The target is a thiamine-binding protein domain-containing protein from Thermotogota: MAKITCSIKFLPLVASDTATVYALVDEAINIIKNSGLKYLVGPSETTVEGEFEEIVELIKKIGLEMQDDCERFVLQASFDMKREGVTIDEKIRNYR

The starting minibinder, 83 residues long: SLLQKRLIKEIFDLIQDALREIYRKWKNGEVEPDIADFTIVQGLNTDKLTEKDVEKAREQLQKYVDNAGDPDVKITAEIGLDQ

The two are predicted to dock like this:
Amino acid sequence: MAKITCSIKFLPLVASDTATVYALVDEAINIIKNSGLKYLVGPSETTVEGEFEEIVELIKKIGLEMQDDCERFVLQASFDMKREGVTIDEKIRNYR
Amino acid sequence: SLLQKRLIKEIFDLIQDALREIYRKWKNGEVEPDIADFTIVQGLNTDKLTEKDVEKAREQLQKYVDNAGDPDVKITAEIGLDQ
């Protein structure tokens, strides 16, 4: 099955304290890191690579786990899909 | 509360189902390959979610699924947000 990518952005909307915001973002990133999917942490989002179902389950996991620690947030998911597949390495090949 | 946690889980289950249906359409050639942006939930306030909010989310997600691949329609699921 061809792999696809998804760029995931988690943005807490509850705290004005920078340290608290960074801690919440780190928590969401750790959920991604522990998913077993290949990932790349960017400045505004983290891109994962995997099968569609794996990514959809990860998105739900982030949403449900983060609600326990953060009562107000944005969670965005942007999928990049091609029938021949999409990989992180291909996306960044020209910008190394 | 247990009710609020159930409603939130239900909304995320609806989001998953919508994404699965859009993926199925894409796999079958019914929509173009770029599913693009999907903003999932802003302002989750667990004390203010109701069954009505879940029904609103279901309706918006169904509209999103029905219009997948239409460049003139953008649907955002905004759940639990107060003004």
């Amino acid at each position: 099955m061809a792999k696809i990518t998804c760029s995931i952005k988690f943005l807490p909307l509850v705290a004005s304290d920078t340290a608290t915001v960074y801690a919440l973002v780190d928590e969401a990133i750790n959920i991604i890191k522990n998913s077993g999917l290949k990932y790349l942490v960017g400045p505004s989002e983290t891109t994962v690579e995997g099968e569609f179902e794996e990514i959809v389950e990860l998105i739900k996991k982030i949403g449900l786990e983060m609600q326990d620690d953060c009562e107000r947030f944005v969670l965005q998911a942007s999928f990049d899909m091609k029938r021949e597949g999409v990989t992180i390495d291909e996306k960044i090949r020209n910008y190394r | 509360s247990l009710l609020q946690k159930r409603l939130i889980k239900e909304i995320f289950d609806l989001i998953q189902d919508a994404l699965r249906e859009i993926y199925r359409k894409w796999k079958n050639g019914e929509v173009e390959p770029d599913i693009a942006d999907f903003t999932i939930v802003q302002g989750l306030n667990t004390d203010k979610l109701t069954e009505k909010d879940v029904e609103k989310a279901r309706e918006q997600l169904q509209k999103y699924v029905d219009n997948a691949g239409d460049p003139d329609v953008k649907i955002t699921a905004e759940i639990g947000l107060d003004q």

The site combines a target helix, running from Phe52 to Asp68, with a strand around Leu75 to Phe79. The binder lays its first helix against the former and pairs its first strand with the latter. All structures and effects on binding here are computed predictions, not measurements. Each step mutates the incumbent, the best binder so far.

Problem. The first step puts leucine in place of Gln16 and glutamate in place of Lys63. Gln16 rests against the target's Val56 and Lys60 and hydrogen-bonds to Glu57, while Lys63 has no lasting contact. Claim: this variant beats the incumbent. Agree or disagree?

Solution. Disagree; it is predicted to bind worse and is dropped. Leu16 keeps the packing but cannot make the hydrogen bond. That loss may contribute, though the mutation at 63 could also be responsible.

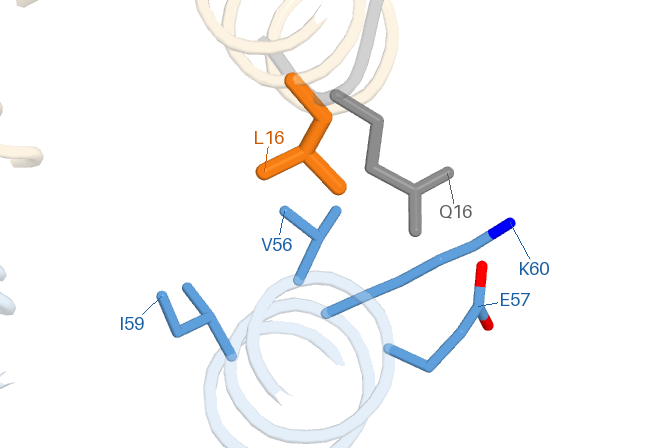
Leucine (orange) in place of Gln16 (gray), with target Val56, Glu57, Ile59 and Lys60 in blue. Here and below, any dashes link polar atoms that lie close in one sampled model; the text goes by what most predictions agree on, which may be fewer bonds.

Problem. Phe12 lies on the target's Gly63 and Leu64, and Asp13 forms a salt bridge with its Lys60. Does isoleucine in place of Phe12, with serine in place of Asp13, help or hurt?

Solution. Neither, by prediction, so the incumbent stays. The salt bridge goes, but Ile12 adds packing against target Lys60, which may compensate.

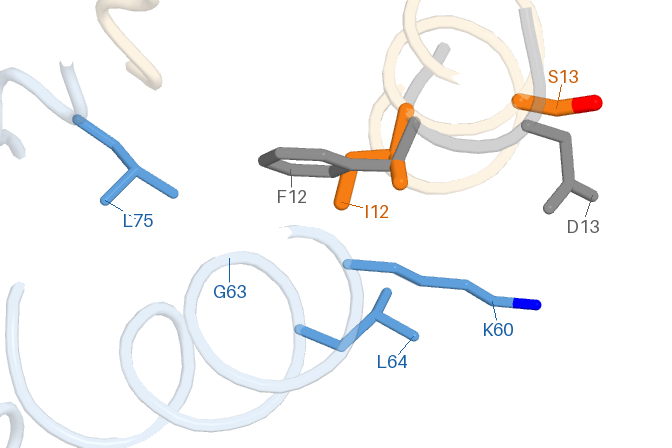
Isoleucine and serine in place of Phe12 and Asp13, with target Lys60, Gly63 and Leu64.

Problem. Gly29 grazes the target's Arg83, and Ile35 sits against its Met81. With aspartate in place of Gly29 and leucine in place of Ile35, do we lose affinity?

Solution. No, predicted affinity is kept, though neither mutation is adopted. Asp29 forms a salt bridge with target Arg83, while Leu35 hardly reaches Met81. Gain and loss may cancel.

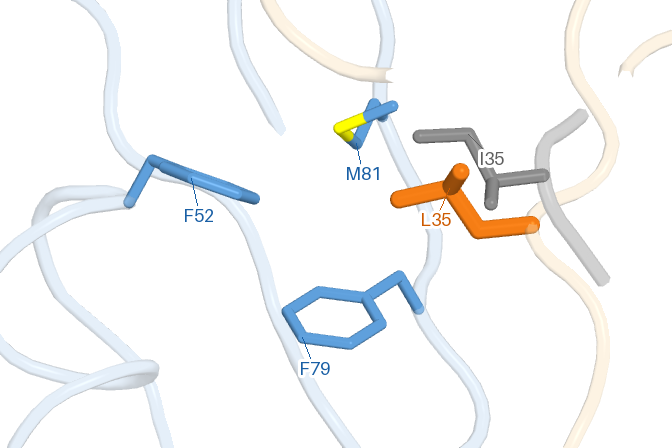
Leucine in place of Ile35, with target Phe52, Phe79 and Met81.

Problem. Phe38 shares a backbone hydrogen bond with the target's Ala77. Is the binder worse with leucine in place of Phe38?

Solution. No, it is expected to bind about the same, and the incumbent stands. Leu38 only brushes target Ala77, a loss perhaps offset by Phe12 settling against target Lys60.

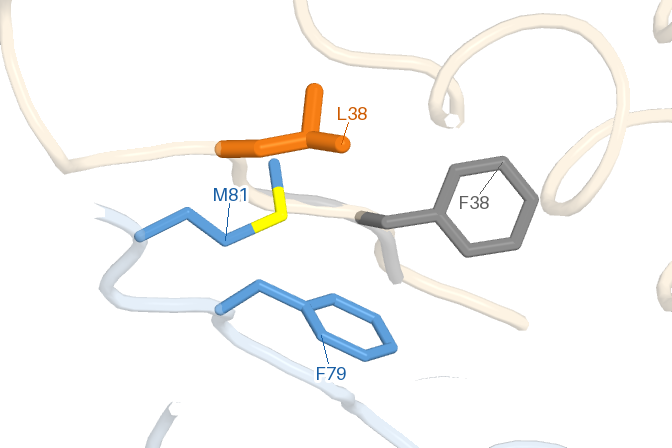
Leucine in place of Phe38, the old binder overlaid on the new pose, with target Phe79 and Met81.

Problem. Phe12 covers the target's Gly63 and Leu64, while Ala36 skims its strand from Ala77 to Phe79. Does binding survive intact with tyrosine in place of Phe12 and isoleucine in place of Ala36?

Solution. Yes, and predicted binding improves, giving a new incumbent. Tyr12 also reaches target Lys60. Ile36 makes a backbone hydrogen bond with target Phe79 and nestles against Phe79 and Met81, while the binder's Asp34 and Gln42 gain hydrogen bonds to target Met81 and Gln67. Longer strand pairing and more buried nonpolar surface probably help, though neither mutation can take sole credit.

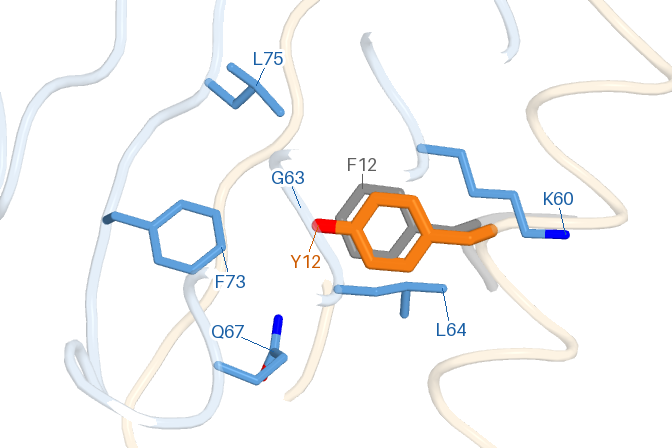
Tyrosine in place of Phe12, with target Lys60, Gly63, Leu64 and Gln67.

Problem. Tyr23 touches the target's Phe52 and Met81, and Leu44, in a loop, touches its Glu71 and Arg72. Is binding better with tryptophan in place of Tyr23 and proline in place of Leu44, or not?

Solution. Better, yes, as modelled, and both are carried forward. Trp23 keeps the tyrosine's partners and adds target Ile4, while Pro44 retains only Arg72. The larger ring may cover the hydrophobic patch more fully, and proline may stiffen the loop.

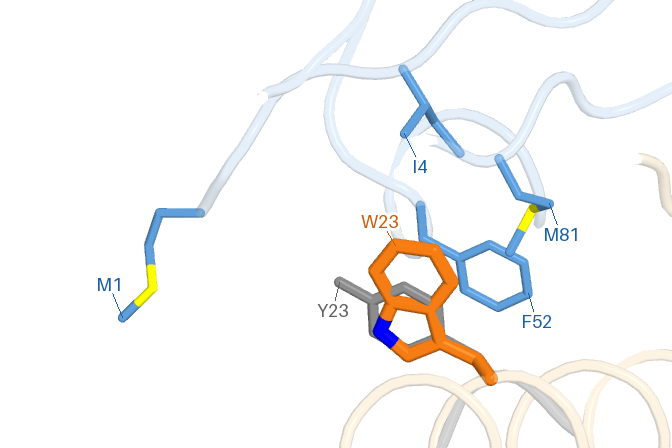
Tryptophan in place of Tyr23, with target Ile4, Phe52 and Met81.

Problem. Val31 has only glancing contact with the target's Arg83, as does Gly43 with its Glu71 and Arg72. Claim: isoleucine in place of Val31, with lysine in place of Gly43, makes a better binder. Agree or disagree?

Solution. Disagree; computed binding is about equal, and the incumbent remains. Both loop positions still scarcely meet the target, which probably explains the indifference.

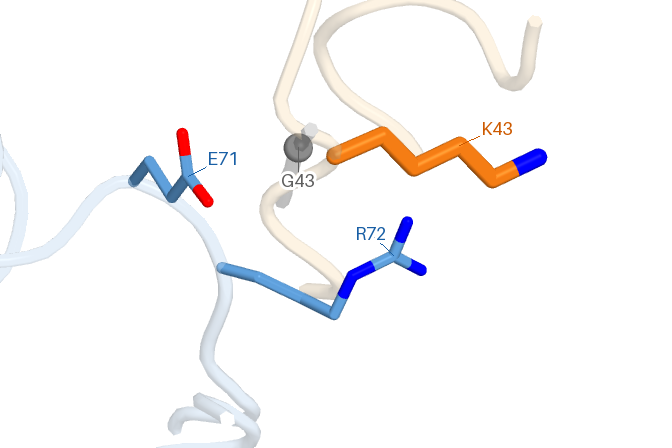
Lysine in place of Gly43, with target Glu71 and Arg72.

Problem. Ile36 presses against the target's Phe79 and Met81, and Gly43 grazes its Glu71 and Arg72. Does valine in place of Ile36, with serine in place of Gly43, help or hurt?

Solution. It hurts predicted binding, so both are discarded. Val36 keeps the same partners and Ser43 remains peripheral, but the binder's Val41 leaves target Val74. The shorter valine may bury less surface, or serine may disturb the loop.

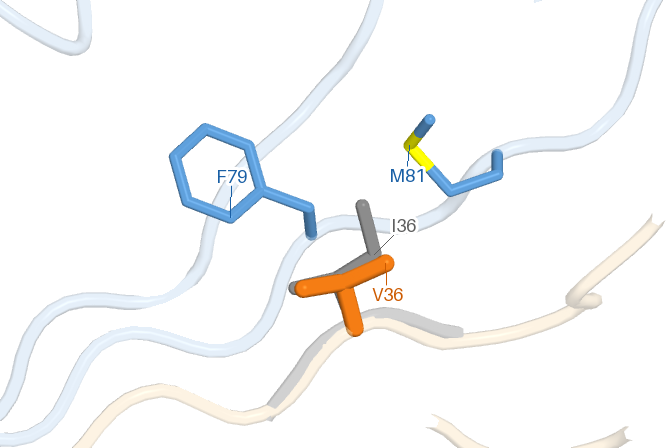
Valine in place of Ile36, with target Phe79 and Met81.

Problem. Trp23 spans the target's Ile4, Phe52 and Met81, while Gly43 sits at the interface's rim. If we put tyrosine in place of Trp23 and lysine in place of Gly43, do we lose affinity?

Solution. Yes, predicted affinity falls, and the incumbent holds. Tyr23 misses target Ile4 and Val41 parts from target Val74. These losses may outweigh a new salt bridge between the binder's Asp82 and target Arg72.

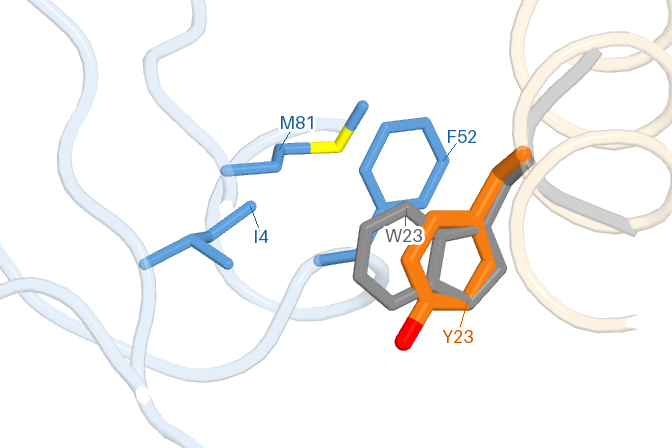
Tyrosine in place of Trp23, with target Ile4, Phe52 and Met81.

Problem. Now pair tyrosine in place of Trp23, on that same patch, with serine in place of Asp37, which hydrogen-bonds to the target's Ser78. Is this binder worse than the incumbent?

Solution. No, it is predicted to bind about the same, and is not adopted. Contact with target Ile4 disappears again, and Ser37 trades the hydrogen bond for packing against Ser78. Either serine compensates, or tryptophan alone matters less than the previous step suggests.

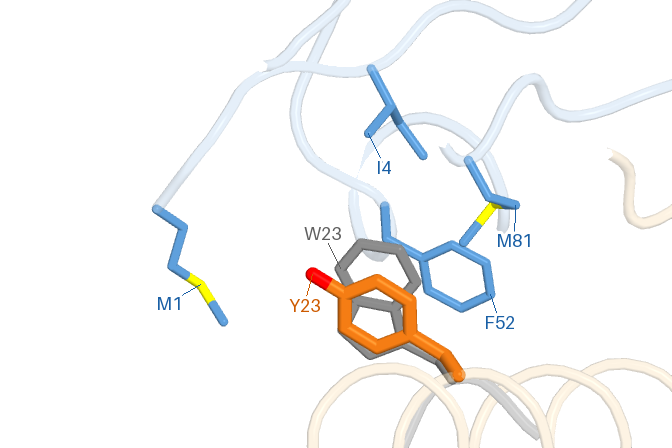
Tyrosine in place of Trp23, with target Met1, Ile4, Phe52 and Met81.

Problem. Leu19, on the binder's first helix, meets the target's Phe52 and Val56, while Gly43 remains at the rim. Does binding survive intact with glutamine in place of Leu19 and lysine in place of Gly43?

Solution. Yes, intact by prediction, leaving the incumbent unchanged. Gln19 keeps target Val56 but loses Phe52, and Trp26 gives up contacts with target Lys82 and Arg83. The contacts do not clearly explain this tolerance.

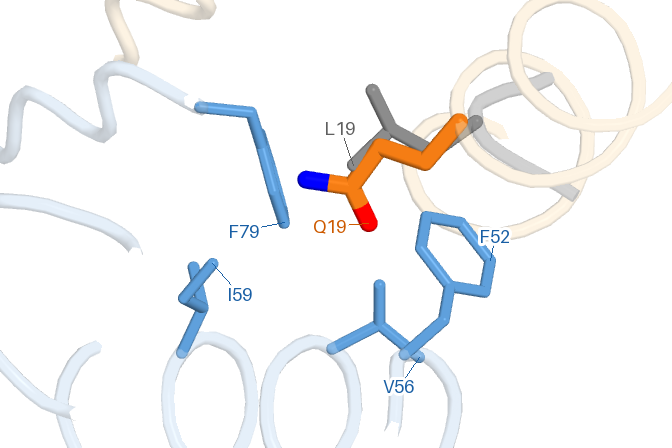
Glutamine in place of Leu19, with target Phe52, Val56, Ile59 and Phe79.

Problem. Phe38 still pairs its backbone with the target's Ala77. On the present incumbent, is binding better with leucine in place of Phe38, or not?

Solution. Better, yes, as computed, and Leu38 is kept. This time the backbone bond persists, and Leu19 gains contact with target Phe79. The smaller side chain may let helix and strand settle more snugly. The same mutation is neutral on the starting design, so its value appears to depend on its surroundings.

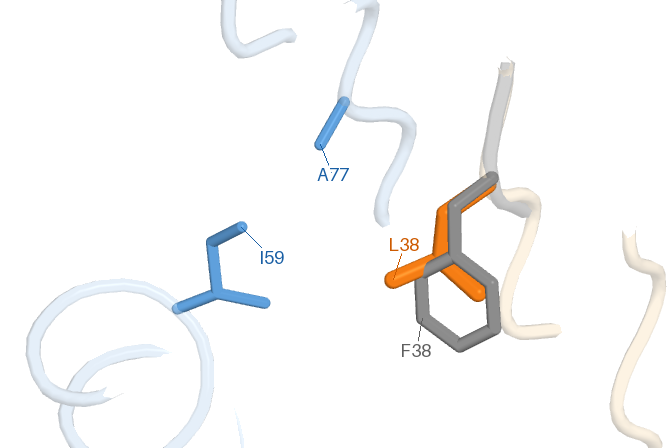
Leucine in place of Phe38, with target Ile59 and Ala77.

Problem. Asp37 hydrogen-bonds to the target's Ser78. Claim: asparagine in place of Asp37 improves on the incumbent. Agree or disagree?

Solution. Disagree; predicted binding is about equal, so aspartate stays. Asn37 also bonds to target Ser78, suggesting that this contact needs no charge.

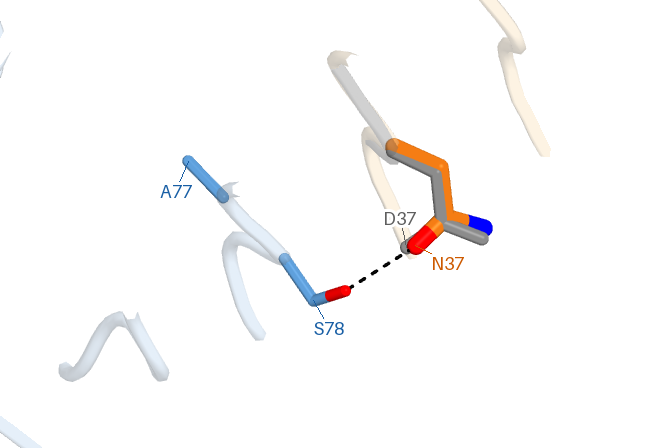
Asparagine in place of Asp37, with target Ala77 and Ser78.

Problem. Leu19 sits among the target's Phe52, Val56 and Phe79, and Asp34 shares a backbone hydrogen bond with its Met81. Does phenylalanine in place of Leu19, with proline in place of Asp34, help or hurt?

Solution. It hurts predicted binding severely, and both are rejected. Phe19 loses target Val56, and Pro34 touches Met81 without the backbone bond. Proline has no amide hydrogen to donate and may break the strand pairing, while phenylalanine may be too bulky. Either could account for the drop.

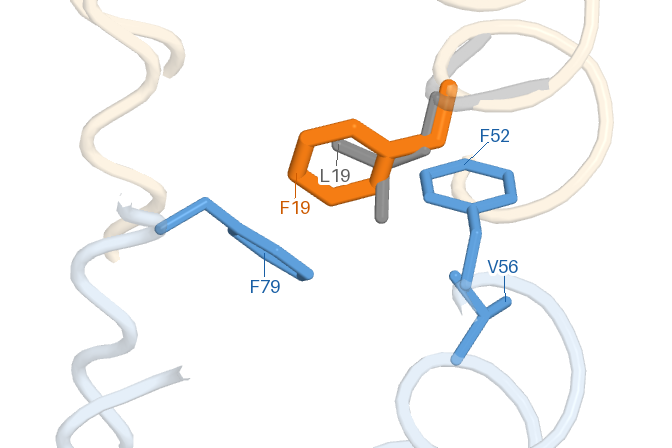
Phenylalanine in place of Leu19, with target Phe52, Val56 and Phe79.

Problem. Gln16 lies against the target's Val56 and Lys60, hydrogen-bonding to Glu57 and the Val56 backbone. Ile40 both pairs with and leans on target Leu75. With tyrosine in place of Gln16 and glutamate in place of Ile40, do we lose affinity?

Solution. Yes, computed affinity falls, and the incumbent stays. Tyr16 retains only packing against target Val56. Glu40 keeps its contacts but brings a charge beside the target's nonpolar Leu75. A poorly fitting ring or a partly buried charge could be responsible.

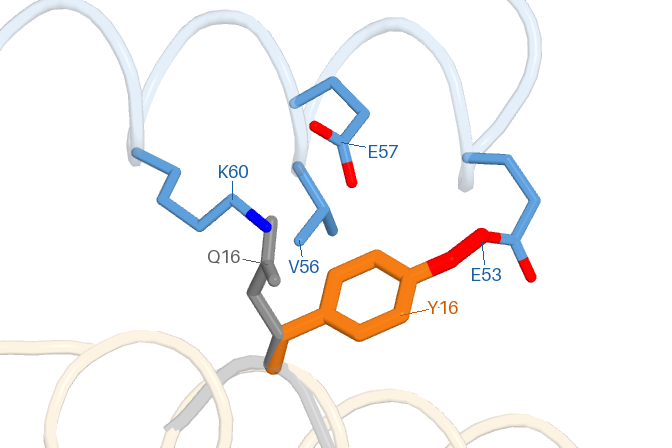
Tyrosine in place of Gln16, with target Glu53, Val56, Glu57 and Lys60.

Problem. Gln16 has those same contacts, while Tyr64, on the binder's second helix, has no stable target partner. Is the binder worse with valine in place of Gln16 and serine in place of Tyr64?

Solution. No, it is expected to bind about the same, and the incumbent stands. Val16 touches target Val56 and Lys60 without hydrogen bonds, and Leu38 gains packing against target Ala77. Glutamine's bonds thus seem dispensable here, so their loss alone may not explain the earlier setbacks.

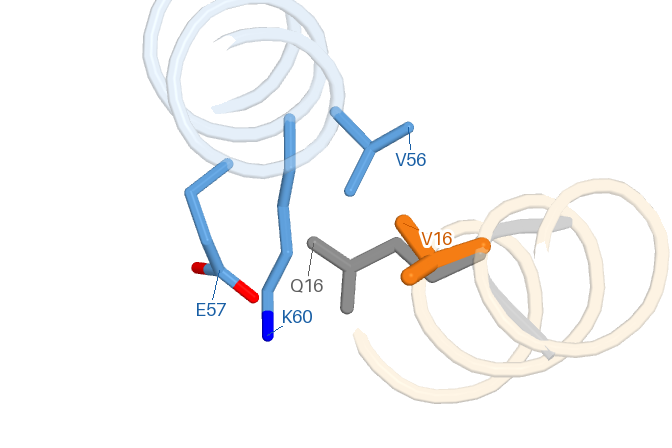
Valine in place of Gln16, with target Val56, Glu57 and Lys60.

The best design carries Tyr12, Trp23, Ile36, Leu38 and Pro44, has a confidently modelled interface, and is predicted to bind far better than the start: SLLQKRLIKEIYDLIQDALREIWRKWKNGEVEPDIIDLTIVQGPNTDKLTEKDVEKAREQLQKYVDNAGDPDVKITAEIGLDQ

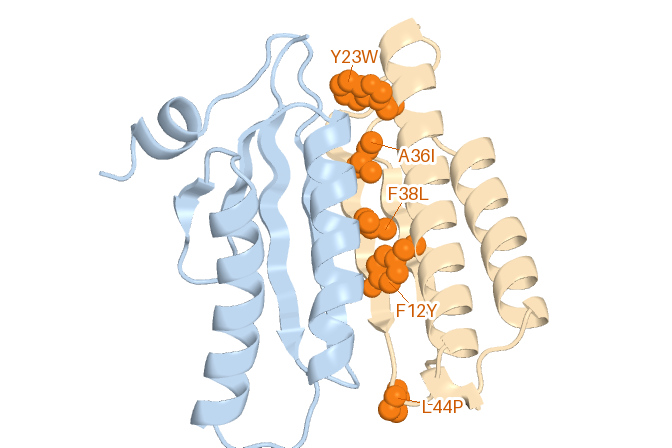
The final complex, target in pale blue and binder in pale orange, with side chains that differ from the start as orange spheres.

Along the binder's helix, the predictions favor broad packing: tyrosine at 12 over target Lys60, Gly63 and Leu64, leucine at 19 among target Phe52, Val56 and Phe79, and a large aromatic at 23 over target Phe52 and Met81, where tryptophan also reaches Ile4. Position 16 accepts glutamine or valine. Trp26 holds the target loop around Met81, while Asp13 and Arg20 meet opposite charges on the target helix.

Along the binder's strand, they favor backbone pairing from Asp34 to Gln42, with isoleucine at 36, leucine at 38 and a nonpolar residue at 40. Position 37 accepts small polar side chains, and proline suits the loop at 44.

The predictions argue most strongly against phenylalanine at 19 with proline at 34. They also caution against valine at 36, glutamate at 40, and leucine or tyrosine at 16, although each is tested only alongside another mutation.